Side-chain swaps in an antibody against an HPr family phosphocarrier protein

How can an antibody cover oily side chains that lie among positive charges and polar groups, without stranding those groups away from water? That is the problem posed by this site on an HPr family phosphocarrier protein from Lachnospiraceae, where lysines, leucines, an asparagine and a phenylalanine share a surface rich in loops.

Target sequence: MRKEVKVSLGCKSQIVQFINMNSKSSCEIDVQDGHSYIDGKSIVGLLSLNLFKPLDVTVIGDDKKITDLIDSYGSHQLLIG

Starting antibody Fv: VH: QVQLQESGPGLVKPSETLSLTCTVSGFSADEHFLHWVRQAPGKGLEWLGVILGDILTIYNTPFTSRLTISVDTSKNQFSLKLSSVTAADTAVYYCARIDENGMPHWGQGTLVTVSS VL: EIVLTQSPDFQSVTPKEKVTITCRASQSINSYLHWYQQKPDQSPKLLIKHASTLVSGIPSRFSGSGSGTDFTLTINSLEAEDAATYYCQQLKSTLLTFGQGTKLEIK

Predicted complex (target, then binder):
Amino acid sequence: MRKEVKVSLGCKSQIVQFINMNSKSSCEIDVQDGHSYIDGKSIVGLLSLNLFKPLDVTVIGDDKKITDLIDSYGSHQLLIG
Amino acid sequence: QVQLQESGPGLVKPSETLSLTCTVSGFSADEHFLHWVRQAPGKGLEWLGVILGDILTIYNTPFTSRLTISVDTSKNQFSLKLSSVTAADTAVYYCARIDENGMPHWGQGTLVTVSS
Amino acid sequence: EIVLTQSPDFQSVTPKEKVTITCRASQSINSYLHWYQQKPDQSPKLLIKHASTLVSGIPSRFSGSGSGTDFTLTINSLEAEDAATYYCQQLKSTLLTFGQGTKLEIK
Repeated sequence: MRKEVKVSLGCKSQIVQFINMNSKSSCEIDVQDGHSYIDGKSIVGLLSLNLFKPLDVTVIGDDKKITDLIDSYGSHQLLIG
Repeated sequence: QVQLQESGPGLVKPSETLSLTCTVSGFSADEHFLHWVRQAPGKGLEWLGVILGDILTIYNTPFTSRLTISVDTSKNQFSLKLSSVTAADTAVYYCARIDENGMPHWGQGTLVTVSS
Repeated sequence: EIVLTQSPDFQSVTPKEKVTITCRASQSINSYLHWYQQKPDQSPKLLIKHASTLVSGIPSRFSGSGSGTDFTLTINSLEAEDAATYYCQQLKSTLLTFGQGTKLEIK
């Protein structure tokens, strides 16, 4: 199963929180800024992207695990409508 | 309110190290992307580099061997050191924050003259 | 590396006239372009964000347009206080770049 969301990573704590949530999840997380695909568990990869705009995030895994992770993104104010 | 203020000596001798500090308020210096930009007299704006706390530092290519940017969280400051300066490094130096919406917040700028 | 080329480098203008300044990017930057105004001995002031959005507090005579590689800043009825140097800046990447500047003087 997979779900796509848009995420904003505008400061250090949002970036660190995103990595921490992703690292605790069994989901696969792909992050894209148009042309580049980056592992959502890699802080070095994320810092190579254009962080001045929303990023496209694909979460892949079990339905409940996907929902739990995306709910965590929402509660940390990372989601963009 | 977000504010940035540059400080440092206005005159530096050739071959020495230029050292500047940016004091910030309204936000934590280690939480946001912070930039140094300079402008030589009569010239355009030149980006020097960016820092994000202890997790990222990027320098503009011509400066990679001479430039150090660092953050002092306890003083809510970030700083620039540029080694081996010449007259070509004479400029107004600006610190700036660019937020997650791309909105910039500039300091007032400080003139540094490199002269014997 | 994204190079921004402004045109013209310099323009002497009469109040009330319409002024057009262009910025061309060496590759597509979508709409991730800012326009700044800088007066002598002052820091740059943001006028237009993301190619076309007027910043709060900036007079409505300023407008921006374009996307991709070709961008335009327009001042519809120039005022004396608009004498300044204007810069475009791209935000497509964290390695920021600026255009070389366009200086406007009042006749």

Residues are numbered sequentially along each chain. Nothing here is measured in a laboratory: structures and outcomes alike are computed predictions. Each mutant is made from, and compared with, the reference, meaning the best design so far.

Mutant 1. Problem: Heavy-chain Glu31 in CDR-H1 hydrogen-bonds to target Ser13 and the backbone of Lys12, while heavy-chain Ile55 in CDR-H2 grazes target Lys12, Ile43 and Leu47. How do Glu31Tyr and Ile55Val fare together? Solution: The calculation disfavors the pair, and the start remains the reference. No reliable pose emerges. Losing the glutamate's hydrogen bonding is a plausible cause, but neither swap is tested alone.

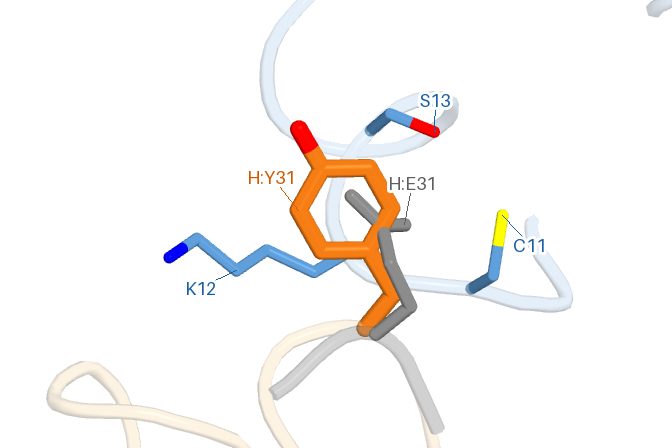
Heavy-chain Glu31Tyr, laid onto the reference pose, with the old side chain gray, the new one orange and target Cys11, Lys12 and Ser13 blue. Here and below, any dashes link polar atoms that lie close in one sampled model; the text follows the consensus of the predictions, so the two can differ.

Mutant 2. Problem: Heavy-chain Glu31 bonds to target Lys12 and Ser13, and heavy-chain Glu100 in CDR-H3 rests on target Gly10. What follows from Glu31Leu with Glu100His? Solution: This mutant is strongly disfavored and dropped. Its placement on the target is uncertain. Leucine's side chain cannot hydrogen-bond, and removing two acids probably suits a lysine-bearing site poorly.

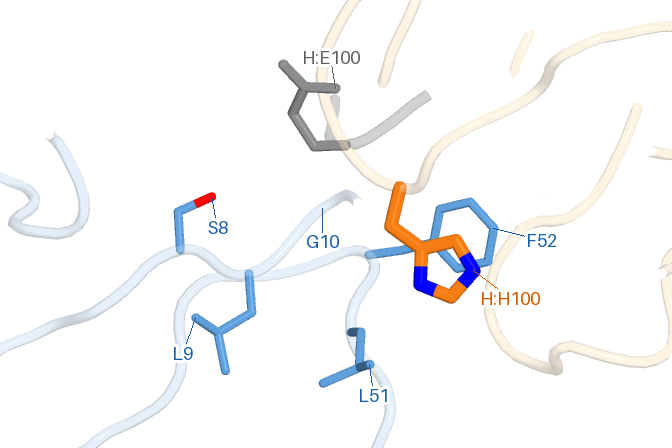
Heavy-chain Glu100His near target Ser8, Gly10 and Phe52.

Mutant 3. Problem: Heavy-chain Leu56 in CDR-H2 lies against target Leu47, and light-chain Tyr32 in CDR-L1 against target Lys53. What do Leu56Asn and Tyr32Arg do? Solution: They are disfavored by the calculation, so the reference stands. The new contacts cannot be placed reliably. Arginine may repel the lysine, or asparagine may be a poor partner for the leucine.

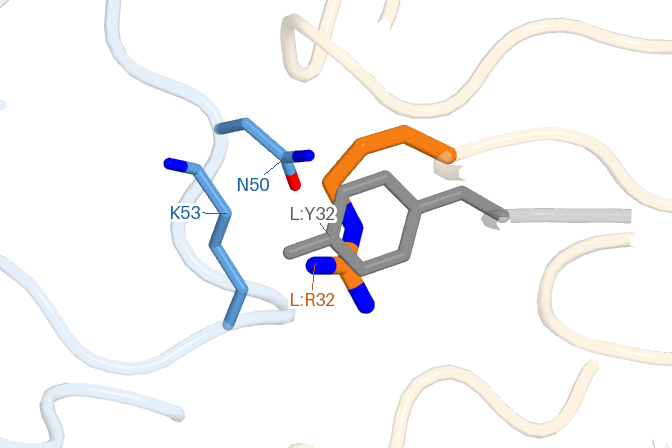
Light-chain Tyr32Arg beside target Asn50 and Lys53.

Mutant 4. Problem: Heavy-chain Leu56 touches Leu47 on a target helix. How does Leu56Phe compare? Solution: The calculation is about indifferent, and leucine stays. Phenylalanine meets the same target residue, suggesting that extra nonpolar bulk adds little here.

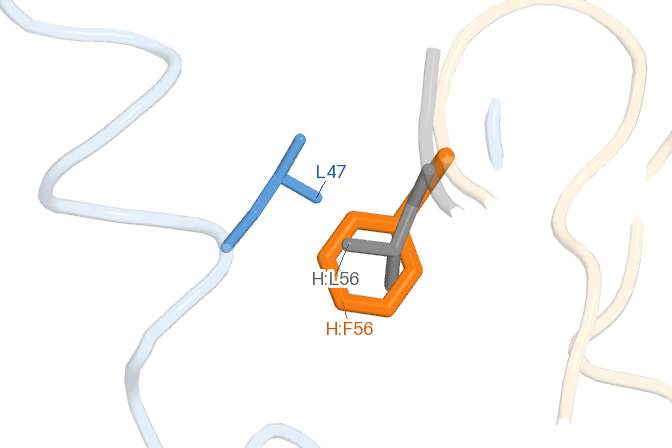
Heavy-chain Leu56Phe with target Leu47.

Mutant 5. Problem: Heavy-chain Ile55 only brushes target Lys12, Ile43 and Leu47. What is the effect of Ile55Leu? Solution: The swap is favored and enters the reference. Leucine packs against target Lys12 and Leu47, while heavy-chain Leu56 gives up its contact with the latter. Moving the branch farther from the backbone probably fits the side chain to the lysine's carbon stem and the target leucine.

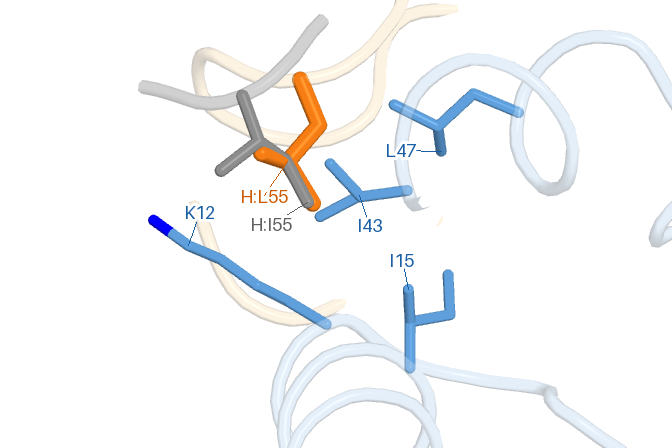
Heavy-chain Ile55Leu among target Lys12, Ile15, Ile43 and Leu47.

Mutant 6. Problem: Light-chain Thr94 in CDR-L3 sits against target Asn50. What comes of Thr94Ser? Solution: The calculation strongly favors it, making this mutant the reference. Serine keeps that contact and also reaches target Phe52. Shedding a methyl group while retaining the hydroxyl may let the two loops settle closer.

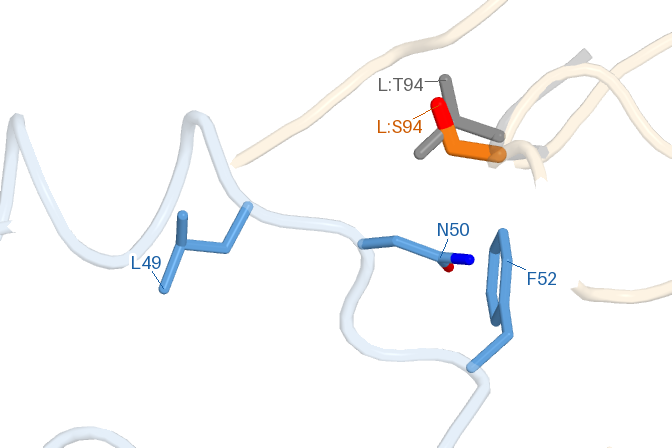
Light-chain Thr94Ser beside target Leu49, Asn50 and Phe52.

Mutant 7. Problem: Heavy-chain Asp54 in CDR-H2 forms a salt bridge with target Lys12. How does Asp54Gln fare? Solution: It is heavily disfavored, and aspartate stays. Glutamine finds no consistent partner and the pose shifts. Heavy-chain Glu31 loses its packing with target Cys11, as does heavy-chain Phe33 with target Gly10 and Phe52. New contacts from heavy-chain Leu56, Ile98 and Glu100 do not compensate, suggesting that the charge pair helps position the whole interface.

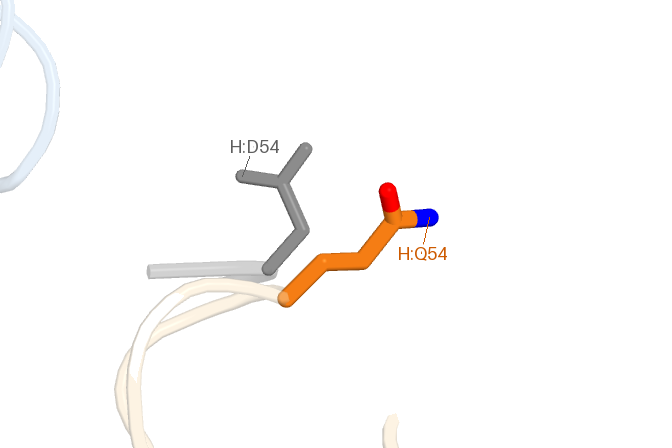
Heavy-chain Asp54Gln, with the old binder laid onto the new pose and no target residue near enough to draw.

Mutant 8. Problem: Light-chain Lys92 in CDR-L3 hydrogen-bonds through its backbone to target Asn50. What does Lys92Glu do? Solution: Favored by the calculation, it joins the reference. Glutamate retains the backbone bond and adds a salt bridge to target Lys53 and a hydrogen bond to target His35. Heavy-chain Glu100 also gains packing against target Phe52, Lys53 and Pro54. Exchanging like charges for opposite ones is the likely benefit.

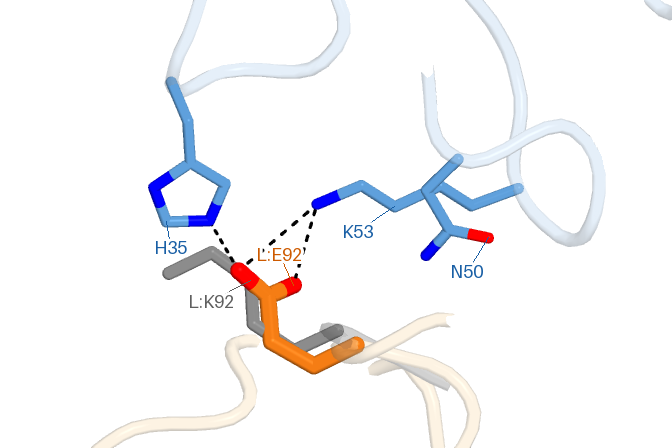
Light-chain Lys92Glu with target His35, Asn50 and Lys53.

Mutant 9. Problem: Heavy-chain Asp99 in CDR-H3 skims target Gly10. What is the effect of Asp99Asn? Solution: The result is essentially a tie, and the reference is unchanged. Asparagine makes the same glancing contact. With no salt bridge at stake, this charge seems to matter little.

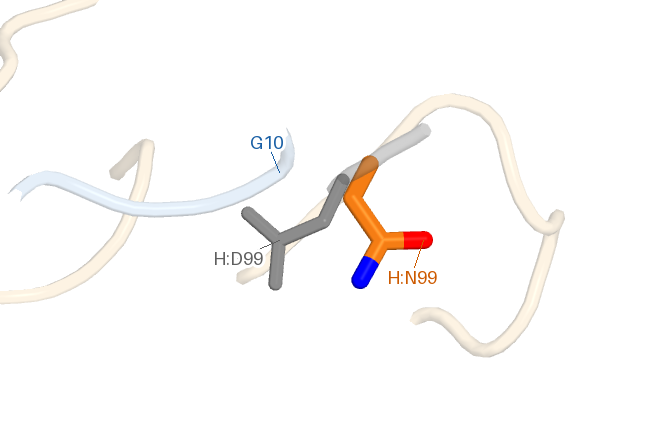
Heavy-chain Asp99Asn near target Gly10.

Mutant 10. Problem: Heavy-chain Ile98 in CDR-H3 grazes target Phe52, while light-chain Glu92 engages target His35, Asn50 and Lys53. How do Ile98Leu and Glu92Thr fare? Solution: The calculation disfavors them by a wide margin, and neither is kept. Leucine still only grazes the ring, whereas threonine loses the salt bridge and hydrogen bonds, scarcely reaching target Asn50. Those losses are the likelier cause, though the swaps are not separated.

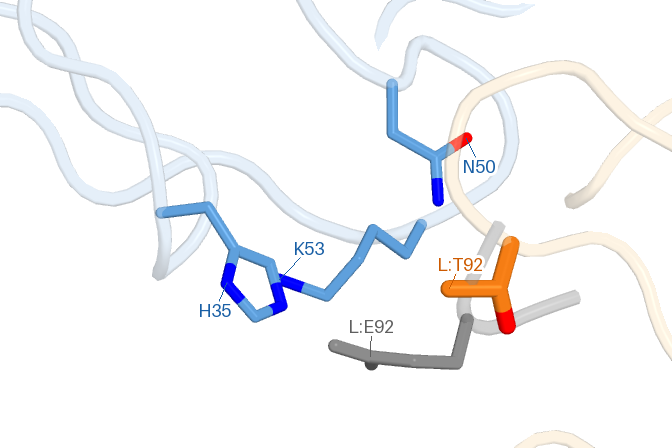
Light-chain Glu92Thr with target His35, Asn50 and Lys53.

Mutant 11. Problem: Heavy-chain His32 in CDR-H1 contacts target Cys11, and heavy-chain Val50 in CDR-H2 contacts target Phe52. What follows from His32Phe with Val50Trp? Solution: The pair is disfavored and set aside. Both positions keep their partners, and heavy-chain Leu56 regains target Leu47. However, heavy-chain Glu100 loses target Lys53 and Pro54, and heavy-chain Asn101 loses a hydrogen bond to target Ser8. The added bulk may displace CDR-H3.

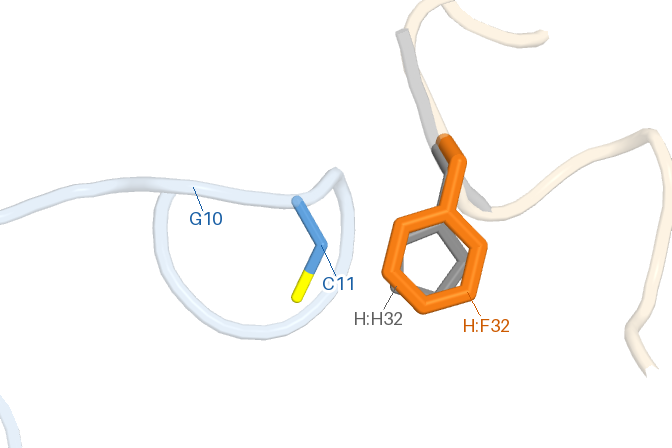
Heavy-chain His32Phe beside target Gly10 and Cys11.

Mutant 12. Problem: Heavy-chain Phe33 in CDR-H1 nestles against target Gly10, Leu51 and Phe52, and light-chain Tyr32 against target Lys53 and Pro54. What do Phe33Tyr and Tyr32Asp do? Solution: They are strongly disfavored by the calculation, leaving the reference in place. The new tyrosine only brushes target Ile15 and Leu51. Aspartate forms a salt bridge with target Lys53, but the old ring's packing disappears, and heavy-chain Glu100 loses target Lys53 and Pro54. A hydroxyl may fit poorly in the nonpolar patch, and the charge pair apparently cannot offset the combined losses.

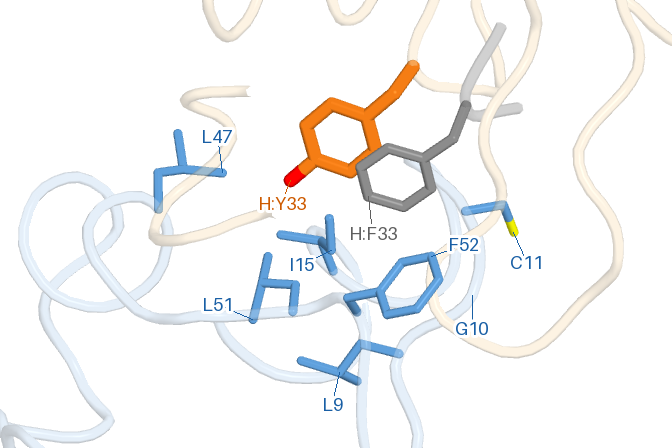
Heavy-chain Phe33Tyr among target Gly10, Ile15, Leu51 and Phe52.

Mutant 13. Problem: Light-chain Ser93 in CDR-L3 lightly touches target Asn50. How does Ser93Gln compare? Solution: The calculation has no clear preference, so serine stays. Glutamine's contact is equally faint, suggesting that its extra length finds nothing to engage.

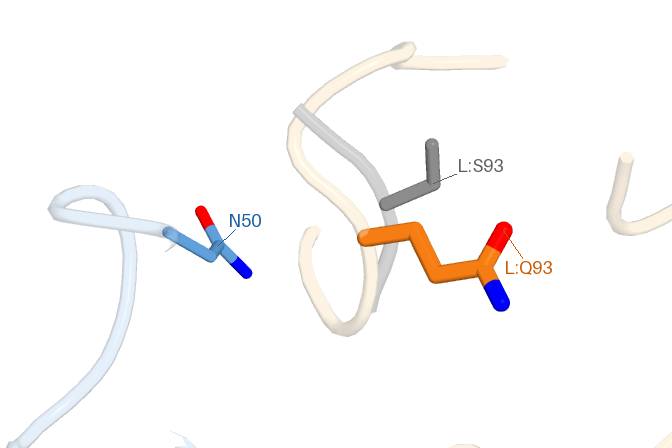
Light-chain Ser93Gln near target Asn50.

Mutant 14. Problem: Heavy-chain Ile98 skims target Phe52, while light-chain Leu91 in CDR-L3 packs against that ring and bonds through its backbone to target Asn50. What comes of Ile98Gly with Leu91Thr? Solution: The calculation favors the pair, and both enter the reference. Threonine keeps leucine's contacts and adds a hydrogen bond to the backbone of target Phe52, while glycine remains marginal. Light-chain Glu92 gains packing against target Lys53, and heavy-chain Asn101 loses its bond to target Ser8. The new hydrogen bond may explain the gain, though room freed by glycine could contribute.

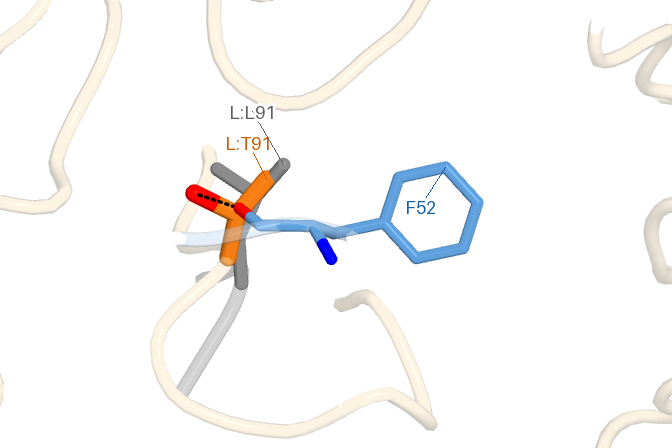
Light-chain Leu91Thr beside target Phe52.

Mutant 15. Problem: Light-chain Tyr32 rests on target Lys53 and Pro54. What is the effect of Tyr32Ile? Solution: The two come out about level, and tyrosine is retained. Isoleucine contacts only the lysine, so nonpolar packing there may be sufficient.

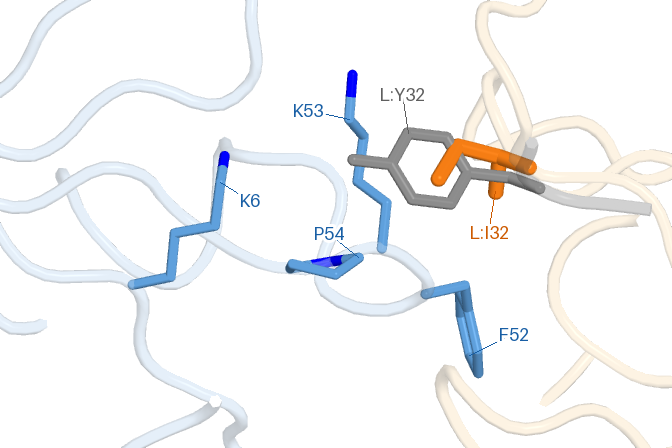
Light-chain Tyr32Ile near target Lys6, Phe52, Lys53 and Pro54.

Mutant 16. Problem: Light-chain Glu92 packs and forms a salt bridge with target Lys53, and its backbone bonds to target Asn50. How does Glu92Lys fare? Solution: It is disfavored by the calculation, and glutamate stays. Only the backbone bond survives. This mirrors mutant 8 and supports the inference that negative charge matters here.

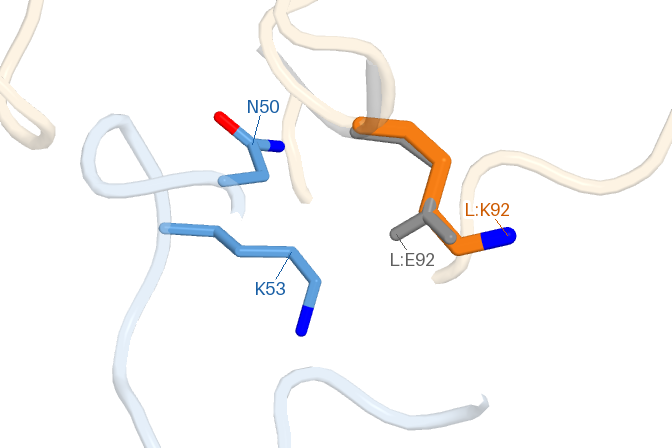
Light-chain Glu92Lys with target Asn50 and Lys53.

The best design overall is mutant 14, which carries heavy-chain Ile55Leu and Ile98Gly with light-chain Leu91Thr, Lys92Glu and Thr94Ser. The calculation strongly favors it over the start and predicts its interface with confidence.

Final sequence: VH: QVQLQESGPGLVKPSETLSLTCTVSGFSADEHFLHWVRQAPGKGLEWLGVILGDLLTIYNTPFTSRLTISVDTSKNQFSLKLSSVTAADTAVYYCARGDENGMPHWGQGTLVTVSS VL: EIVLTQSPDFQSVTPKEKVTITCRASQSINSYLHWYQQKPDQSPKLLIKHASTLVSGIPSRFSGSGSGTDFTLTINSLEAEDAATYYCQQTESSLLTFGQGTKLEIK

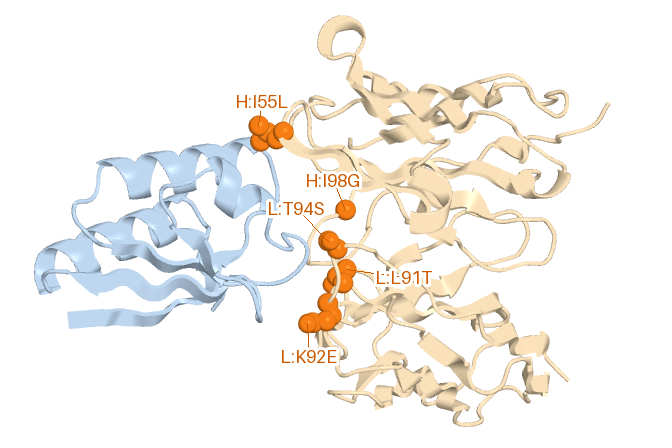
The whole final complex, with the target pale blue, the antibody pale orange and side chains that differ from the start as orange spheres.

What does this target want from a binder? The predictions favor acids facing its lysines: heavy-chain Asp30 and Asp54 at target Lys12, and light-chain Glu92 at target Lys53. Heavy-chain Glu31 supplies hydrogen bonds around target Ser13, and heavy-chain Glu100 bonds to target Ser8 while lying along Phe52 to Pro54. Nonpolar packing comes from heavy-chain Leu55 at target Lys12 and Leu47, heavy-chain Phe33 at target Leu51 and Phe52, and tyrosine or isoleucine at light-chain position 32. Beside the target loop holding Asn50 and Phe52, the favored designs use small hydroxyl-bearing residues: light-chain Ser94 and Thr91, the latter tested only with heavy-chain Gly98.

The predictions argue against neutralizing heavy-chain Asp54 or placing a positive charge opposite target Lys53. Less directly, since the evidence comes from paired swaps, they discourage replacing heavy-chain Glu31, adding a hydroxyl to heavy-chain Phe33, or enlarging heavy-chain His32 and Val50 together. Swaps that leave peripheral contacts as they are, such as heavy-chain Leu56Phe and Asp99Asn or light-chain Ser93Gln, make little computed difference.